Q: The target is a type II toxin-antitoxin system RelE/ParE family toxin from Flavobacterium sp.

Target sequence: MRKVNFSETAVKNLEDIKFYLISKWAERIYENFKNKLKENINLIATNPEAFPKSDKNIFKCVLIKQITIFYRFNSTEIQILSLFDTRQNPLKINKIK

Starting minibinder: SREREIRRRKRAARRALEELEEKDFRSYDEVIAFLERYAGHFSPESRREAEELIRRLRRGEPPLGLALAIAQLVLEAALAD

Predicted starting complex, target first:
């Protein structure tokens, strides 16, 4: 079974989501997110080729609405690249002043 | 009566999740109206969470994509109640 690693961007994405859910919401909501993430990481680890491609060597696994796991893999590891599109971060959208 | 109430809650949460998956939400107002149609059917705890999201959306937060993600998490919690 391949080793799962999180990129620096993916760790930051996860920390932002965790901070928002814990600080602005209830522990119960964060626990649900954590369980979904764990389930989808396990699905990816079990069969990383099963999910659609986003780009040449990048795959995507929809976690929940607007949050998609982007990853790549080789024979020994899976690298989780981001939880959002790398050109957008829905946690830091410019709101109208 | 309790069993009937739980079935009603789960049915409402399931319908809400189906609508969330099927529809393309493009504004805070659409998400607010959506949550308002279902929240009254939920347990007190899940209703409070949905109402909190509504309050935040009225203040213009969080960004729409995250709001939809949180809505899904709240609805899934309501289904599990």
């Amino acid at each position: 079974m391949r080793k799962v690693n999180f990129s620096e961007t993916a760790v930051k994405n996860l920390e932002d989501i965790k901070f928002y859910l814990i600080s602005k919401w209830a522990e119960r909501i964060y626990e649900n997110f954590k369980n979904k993430l764990k389930e989808n990481i396990n699905l990816i680890a079990t069969n990383p080729e099963a999910f659609p491609k986003s780009d040449k060597n990048i795959f995507k696994c929809v976690l929940i609405k607007q949050i998609t796991i982007f990853y790549r893999f080789n024979s020994t590891e899976i690298q989780i690249l981001s939880l959002f599109d790398t050109r957008q971060n829905p946690l830091k959208i410019n709101k109208i002043k | 009566s309790r069993e009937r109430e739980i079935r009603r809650r789960k049915r409402a949460a399931r319908r809400a999740l189906e609508e969330l998956e099927e529809k393309d939400f493009r504004s805070y107002d659409e998400v607010i109206a959506f949550l308002e149609r279902y929240a009254g059917h939920f347990s007190p705890e899940s209703r409070r969470e949905a109402e909190e999201l509504i309050r935040r959306l009225r203040r213009g937060e969080p960004p729409l994509g995250l709001a939809l993600a949180i809505a899904q998490l709240v609805l899934e919690a309501a289904l599990a109640d």

A: Every structure and every change in binding here comes from prediction, not measurement.

Q: The first round makes L66->M and Q72->N in the binder's helix 4. What happens?

A: The result is a much better predicted binder and becomes the running best. L66 touched only the target's Y20, whereas the longer, flexible methionine also reaches D16, I17 and F84. N72 keeps glutamine's contact with target I64, but hydrogen-bonds to Q66 instead of the K65 backbone. Fuller hydrophobic packing may help, though this round cannot divide the credit.

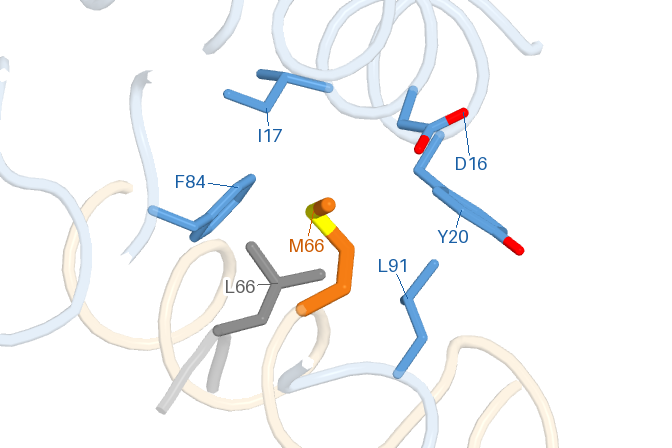
L66->M beside target D16, I17, Y20, F84 and L91, with the old side chain gray, the new one orange and target residues blue. The close-ups each come from a single predicted structure, whose polar contacts are dashed; only those that persist from model to model count as bonds in the text.

Q: With both carried forward, what about L20->E in helix 1 and V74->H in helix 4?

A: That gives a far poorer predicted binder, with no reliable placement on the target. L20's backbone hydrogen-bonded to target K65, and V74 lay against target I29. Both mutations replace a hydrophobic side chain with a polar one, and either could be responsible.

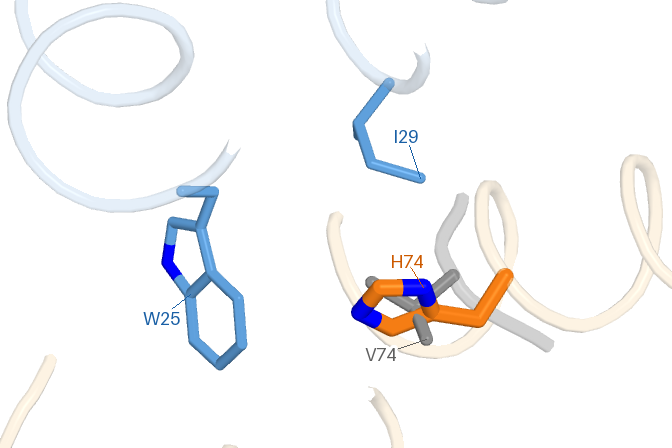
V74->H with target W25 and I29.

Q: And E49->V in helix 3, with P63->R in a loop?

A: This too is a far poorer predicted binder, and its position is uncertain. Valine cannot form E49's salt bridge to target R28. Arginine replaces a rigid proline that rested on target Y20 and N94, so both charge pairing and loop shape may suffer.

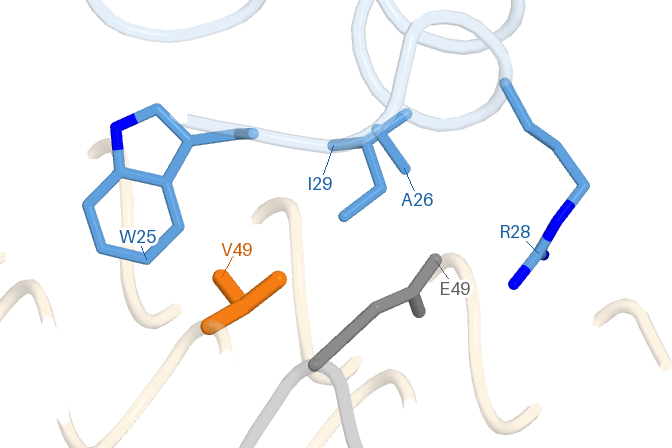
E49->V with target W25, A26, R28 and I29.

Q: What does L20->E do alone?

A: It is enough to make a much poorer predicted binder, without a dependable pose. Glutamate could still offer the backbone bond to target K65, so that contact doesn't explain the result. Leucine may support the binder's own fold.

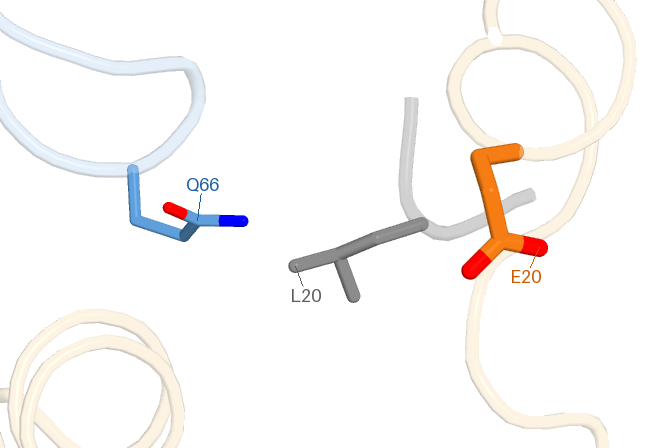
L20->E, laid onto the earlier design's pose, with target Q66.

Q: How about L73->I and V74->I in helix 4?

A: Though conservative, the pair yields a far poorer predicted binder. Position 73 still meets target I29, F33 and I64, and position 74 still meets I29. Binder M66, however, exchanges target D16 and F84 for L91. Different branching or added bulk may shift how the helix sits.

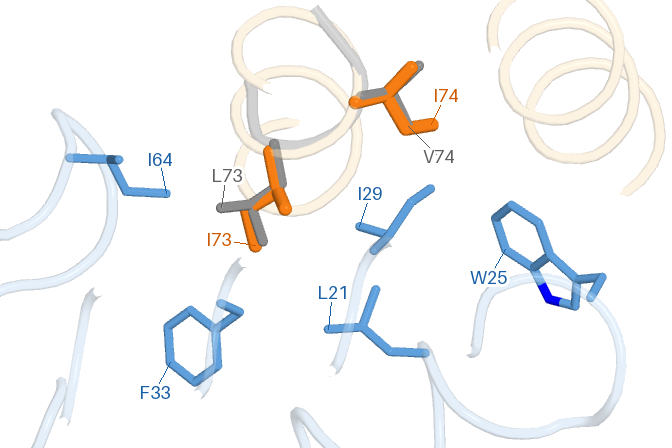
L73->I and V74->I with target L21, W25, I29, F33 and I64.

Q: And P62->F, in the loop before helix 4?

A: It is a poorer predicted binder. Phenylalanine touches target Y20 as proline did, but binder M66 loses target D16, I17 and F84 while gaining L91. The larger ring, or the loss of proline's stiffness, may displace the methionine.

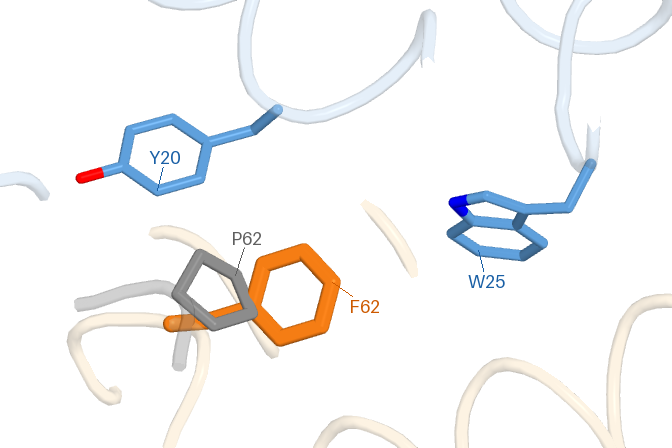
P62->F with target Y20 and W25.

Q: What comes of L53->A in helix 3 with E76->F in helix 4?

A: A much poorer predicted binder, for which no clear binding arrangement emerges. L53 lay against target W25, which alanine is probably too short to reach. Phenylalanine cannot keep E76's salt bridge to target K36. Either loss could matter.

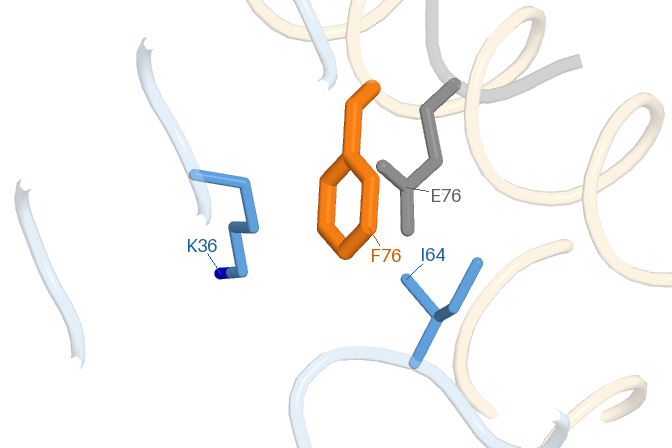
E76->F with target K36 and I64.

Q: What about E21->Q in helix 1 and S46->E in helix 3?

A: The design is a far poorer predicted binder and cannot be placed reliably. E21 had a backbone hydrogen bond to target K65, and S46 hydrogen-bonded to target R28. Glutamate might seem suited to arginine, but could crowd the binder's nearby E45 and E49. The two effects aren't separable.

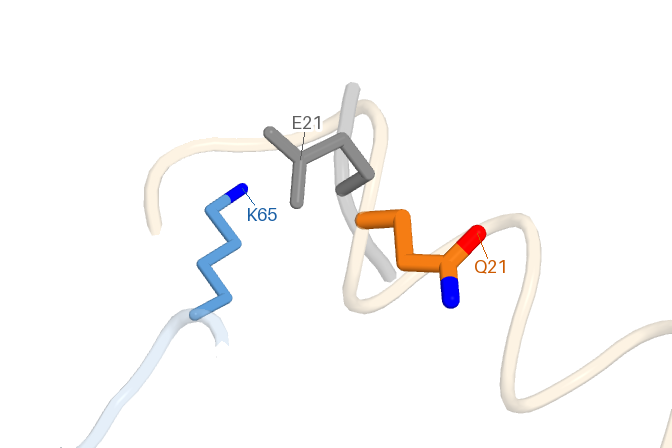
E21->Q with target K65.

Q: And the loop mutations R26->H and D81->L?

A: Together they make a poorer predicted binder. Position 26 has no consistent target contact before or after. D81 formed a salt bridge with target R28, which leucine only grazes. That lost pairing is the visible candidate, although histidine could act indirectly.

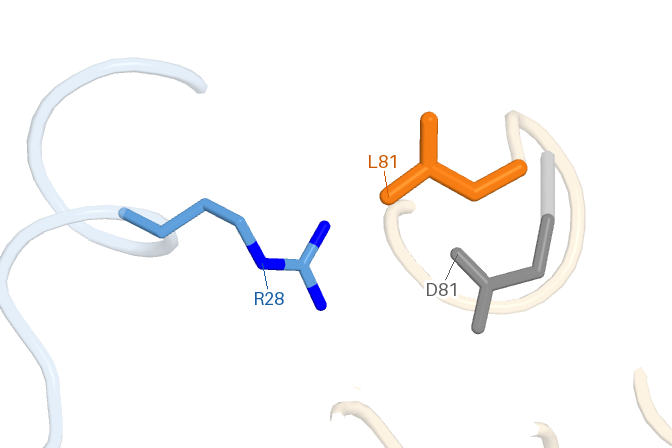
D81->L with target R28.

Q: What if M66->L restores the starting residue?

A: The reversal is a much poorer predicted binder, with no trustworthy pose. Methionine spanned target D16, I17, Y20 and F84, while the starting leucine reached only Y20. With binder N72 present, methionine matters, probably because its unbranched chain extends farther across this patch.

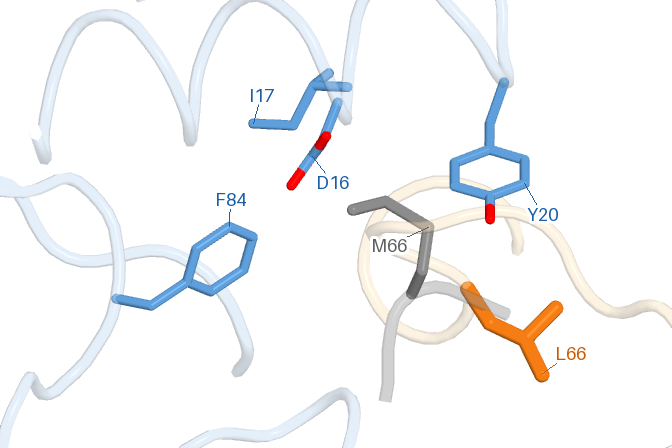
M66->L, laid onto the earlier design's pose, with target D16, I17, Y20 and F84.

Q: How does L20->F fare?

A: It is a poorer predicted binder. The backbone bond to target K65 survives, but binder A69 and N72 lose contact with target Q66, including N72's hydrogen bond. Since glutamate also does worse here, leucine's shape may matter along with its hydrophobicity.

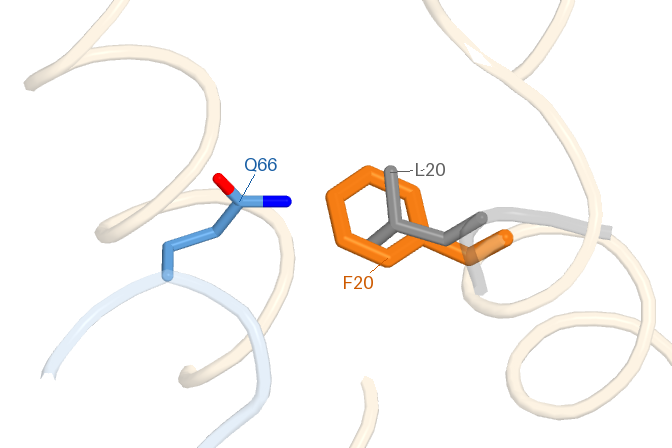
L20->F with target Q66.

Q: And A77->N, in helix 4?

A: This is a far better predicted binder and takes over as the running best. Alanine only brushed target R28, I29 and N32. Asparagine hydrogen-bonds to N32 and the R28 backbone, so its short amide seems well matched to this polar spot. Binder L73 also gains packing and a backbone bond with N32, and I70 reaches I29, though L53 leaves target W25.

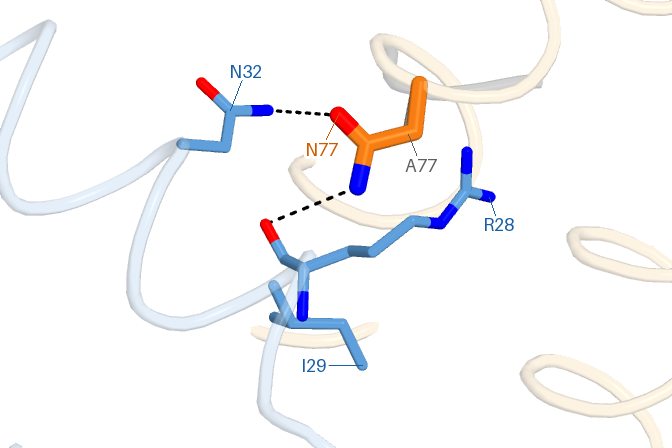
A77->N with target R28, I29 and N32.

Q: Keeping N77, what about E49->Q and R56->V in helix 3?

A: They produce a much poorer predicted binder whose pose is unresolved. Glutamine has roughly glutamate's shape but lacks the charge for the salt bridge to target R28. Valine is much shorter than the arginine that lay on target W25. Neither mutation is tested alone.

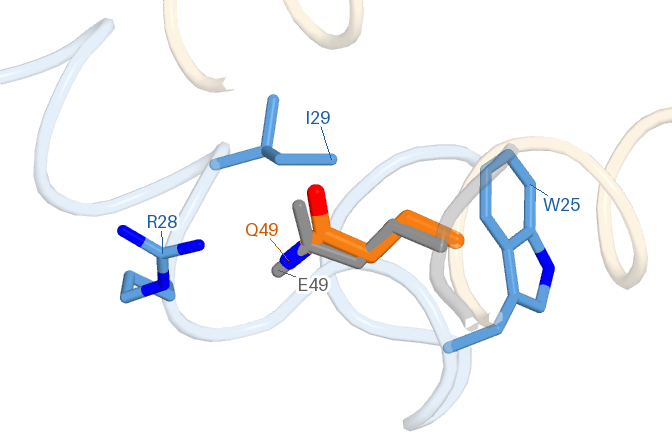
E49->Q with target W25, R28 and I29.

Q: What does the loop mutation S27->M do?

A: It gives a far poorer predicted binder, with no settled position. Serine had no lasting target contact, so the contacts offer no explanation. A small polar residue may help shape this loop.

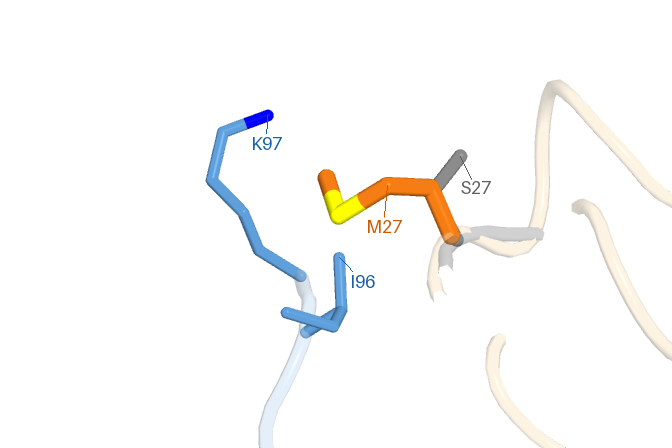
S27->M, laid onto the earlier design's pose, with target I96 and K97.

Q: And N72->H in helix 4?

A: It is an about equally good predicted binder, so N72 stays. Histidine keeps the contact with target I64, adds one with K65, and hydrogen-bonds to K65's backbone instead of Q66. Binder E21 and N77 lose their bonds involving target K65 and R28, respectively. Gains and losses may roughly cancel.

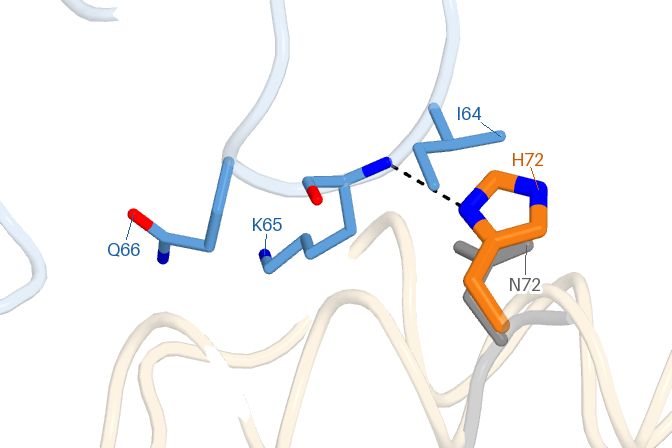
N72->H with target I64, K65 and Q66.

Q: How about P63->F in the loop and A69->S in helix 4?

A: The outcome is a much poorer predicted binder. Position 63 moves from target Y20 and L91 to P90 and N94. Serine trades alanine's packing against target Q66 and I67 for a hydrogen bond to K65's backbone, while binder E21 and K23 lose their backbone bonds to K65. The new contacts apparently don't compensate.

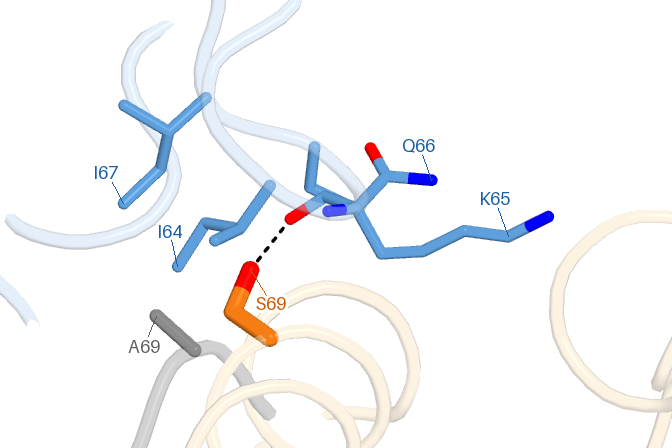
A69->S with target I64, K65, Q66 and I67.

Q: And K23->L in a loop, with R56->Y in helix 3?

A: That design is a far poorer predicted binder. Leucine retains the backbone bond to target K65, and tyrosine still lies on target W25. Some packing is gained elsewhere, but binder N72 loses its bond to target Q66. These modest shifts don't readily explain so large a drop.

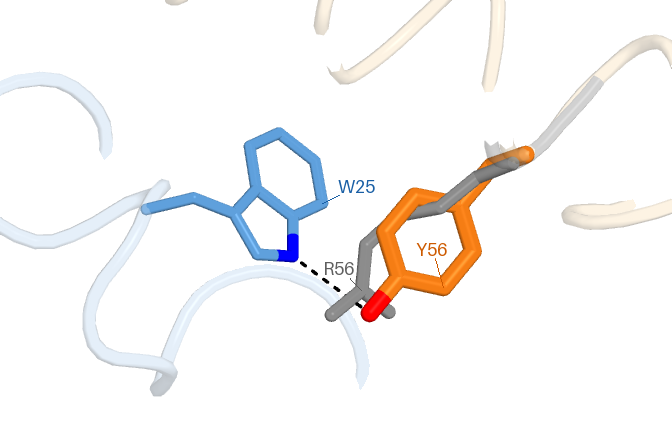
R56->Y with target W25.

Q: Which design is best overall?

A: The one carrying L66->M, Q72->N and A77->N. It is a far better predicted binder than the start, and its interface is modelled with confidence.

Final sequence: SREREIRRRKRAARRALEELEEKDFRSYDEVIAFLERYAGHFSPESRREAEELIRRLRRGEPPLGMALAIANLVLENALAD

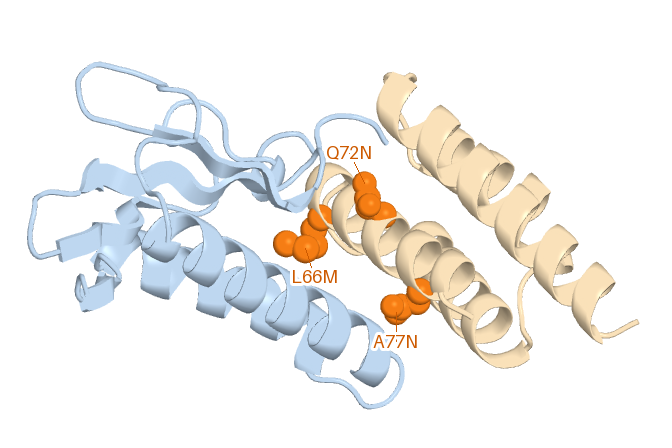
The whole final complex, with the target pale blue, the binder pale orange and side chains that differ from the start as orange spheres.

Q: What does this target want from a binder?

A: The predictions favor a hydrophobic face on helix 4: flexible M66 against target I17 and Y20, small A69 beside I67, and I70, L73 and V74 over the patch around L21, I29, F33 and I64.

Around that face they favor polar partners. Binder N77 bonds to target N32 and the R28 backbone, and position 72 accepts asparagine or histidine near K65 and Q66. Acidic E45, E49 and D81 pair with target R28, and E76 with K36. The binder's backbone at 20, 21 and 23 holds target K65, while E52 and R56 lie on W25.

Single mutations argue for keeping the binder's L20, S27, P62 and M66. Paired mutations suggest, less firmly, that one should avoid removing those acidic charges, replacing P63 or reshaping the side chains at 73 and 74.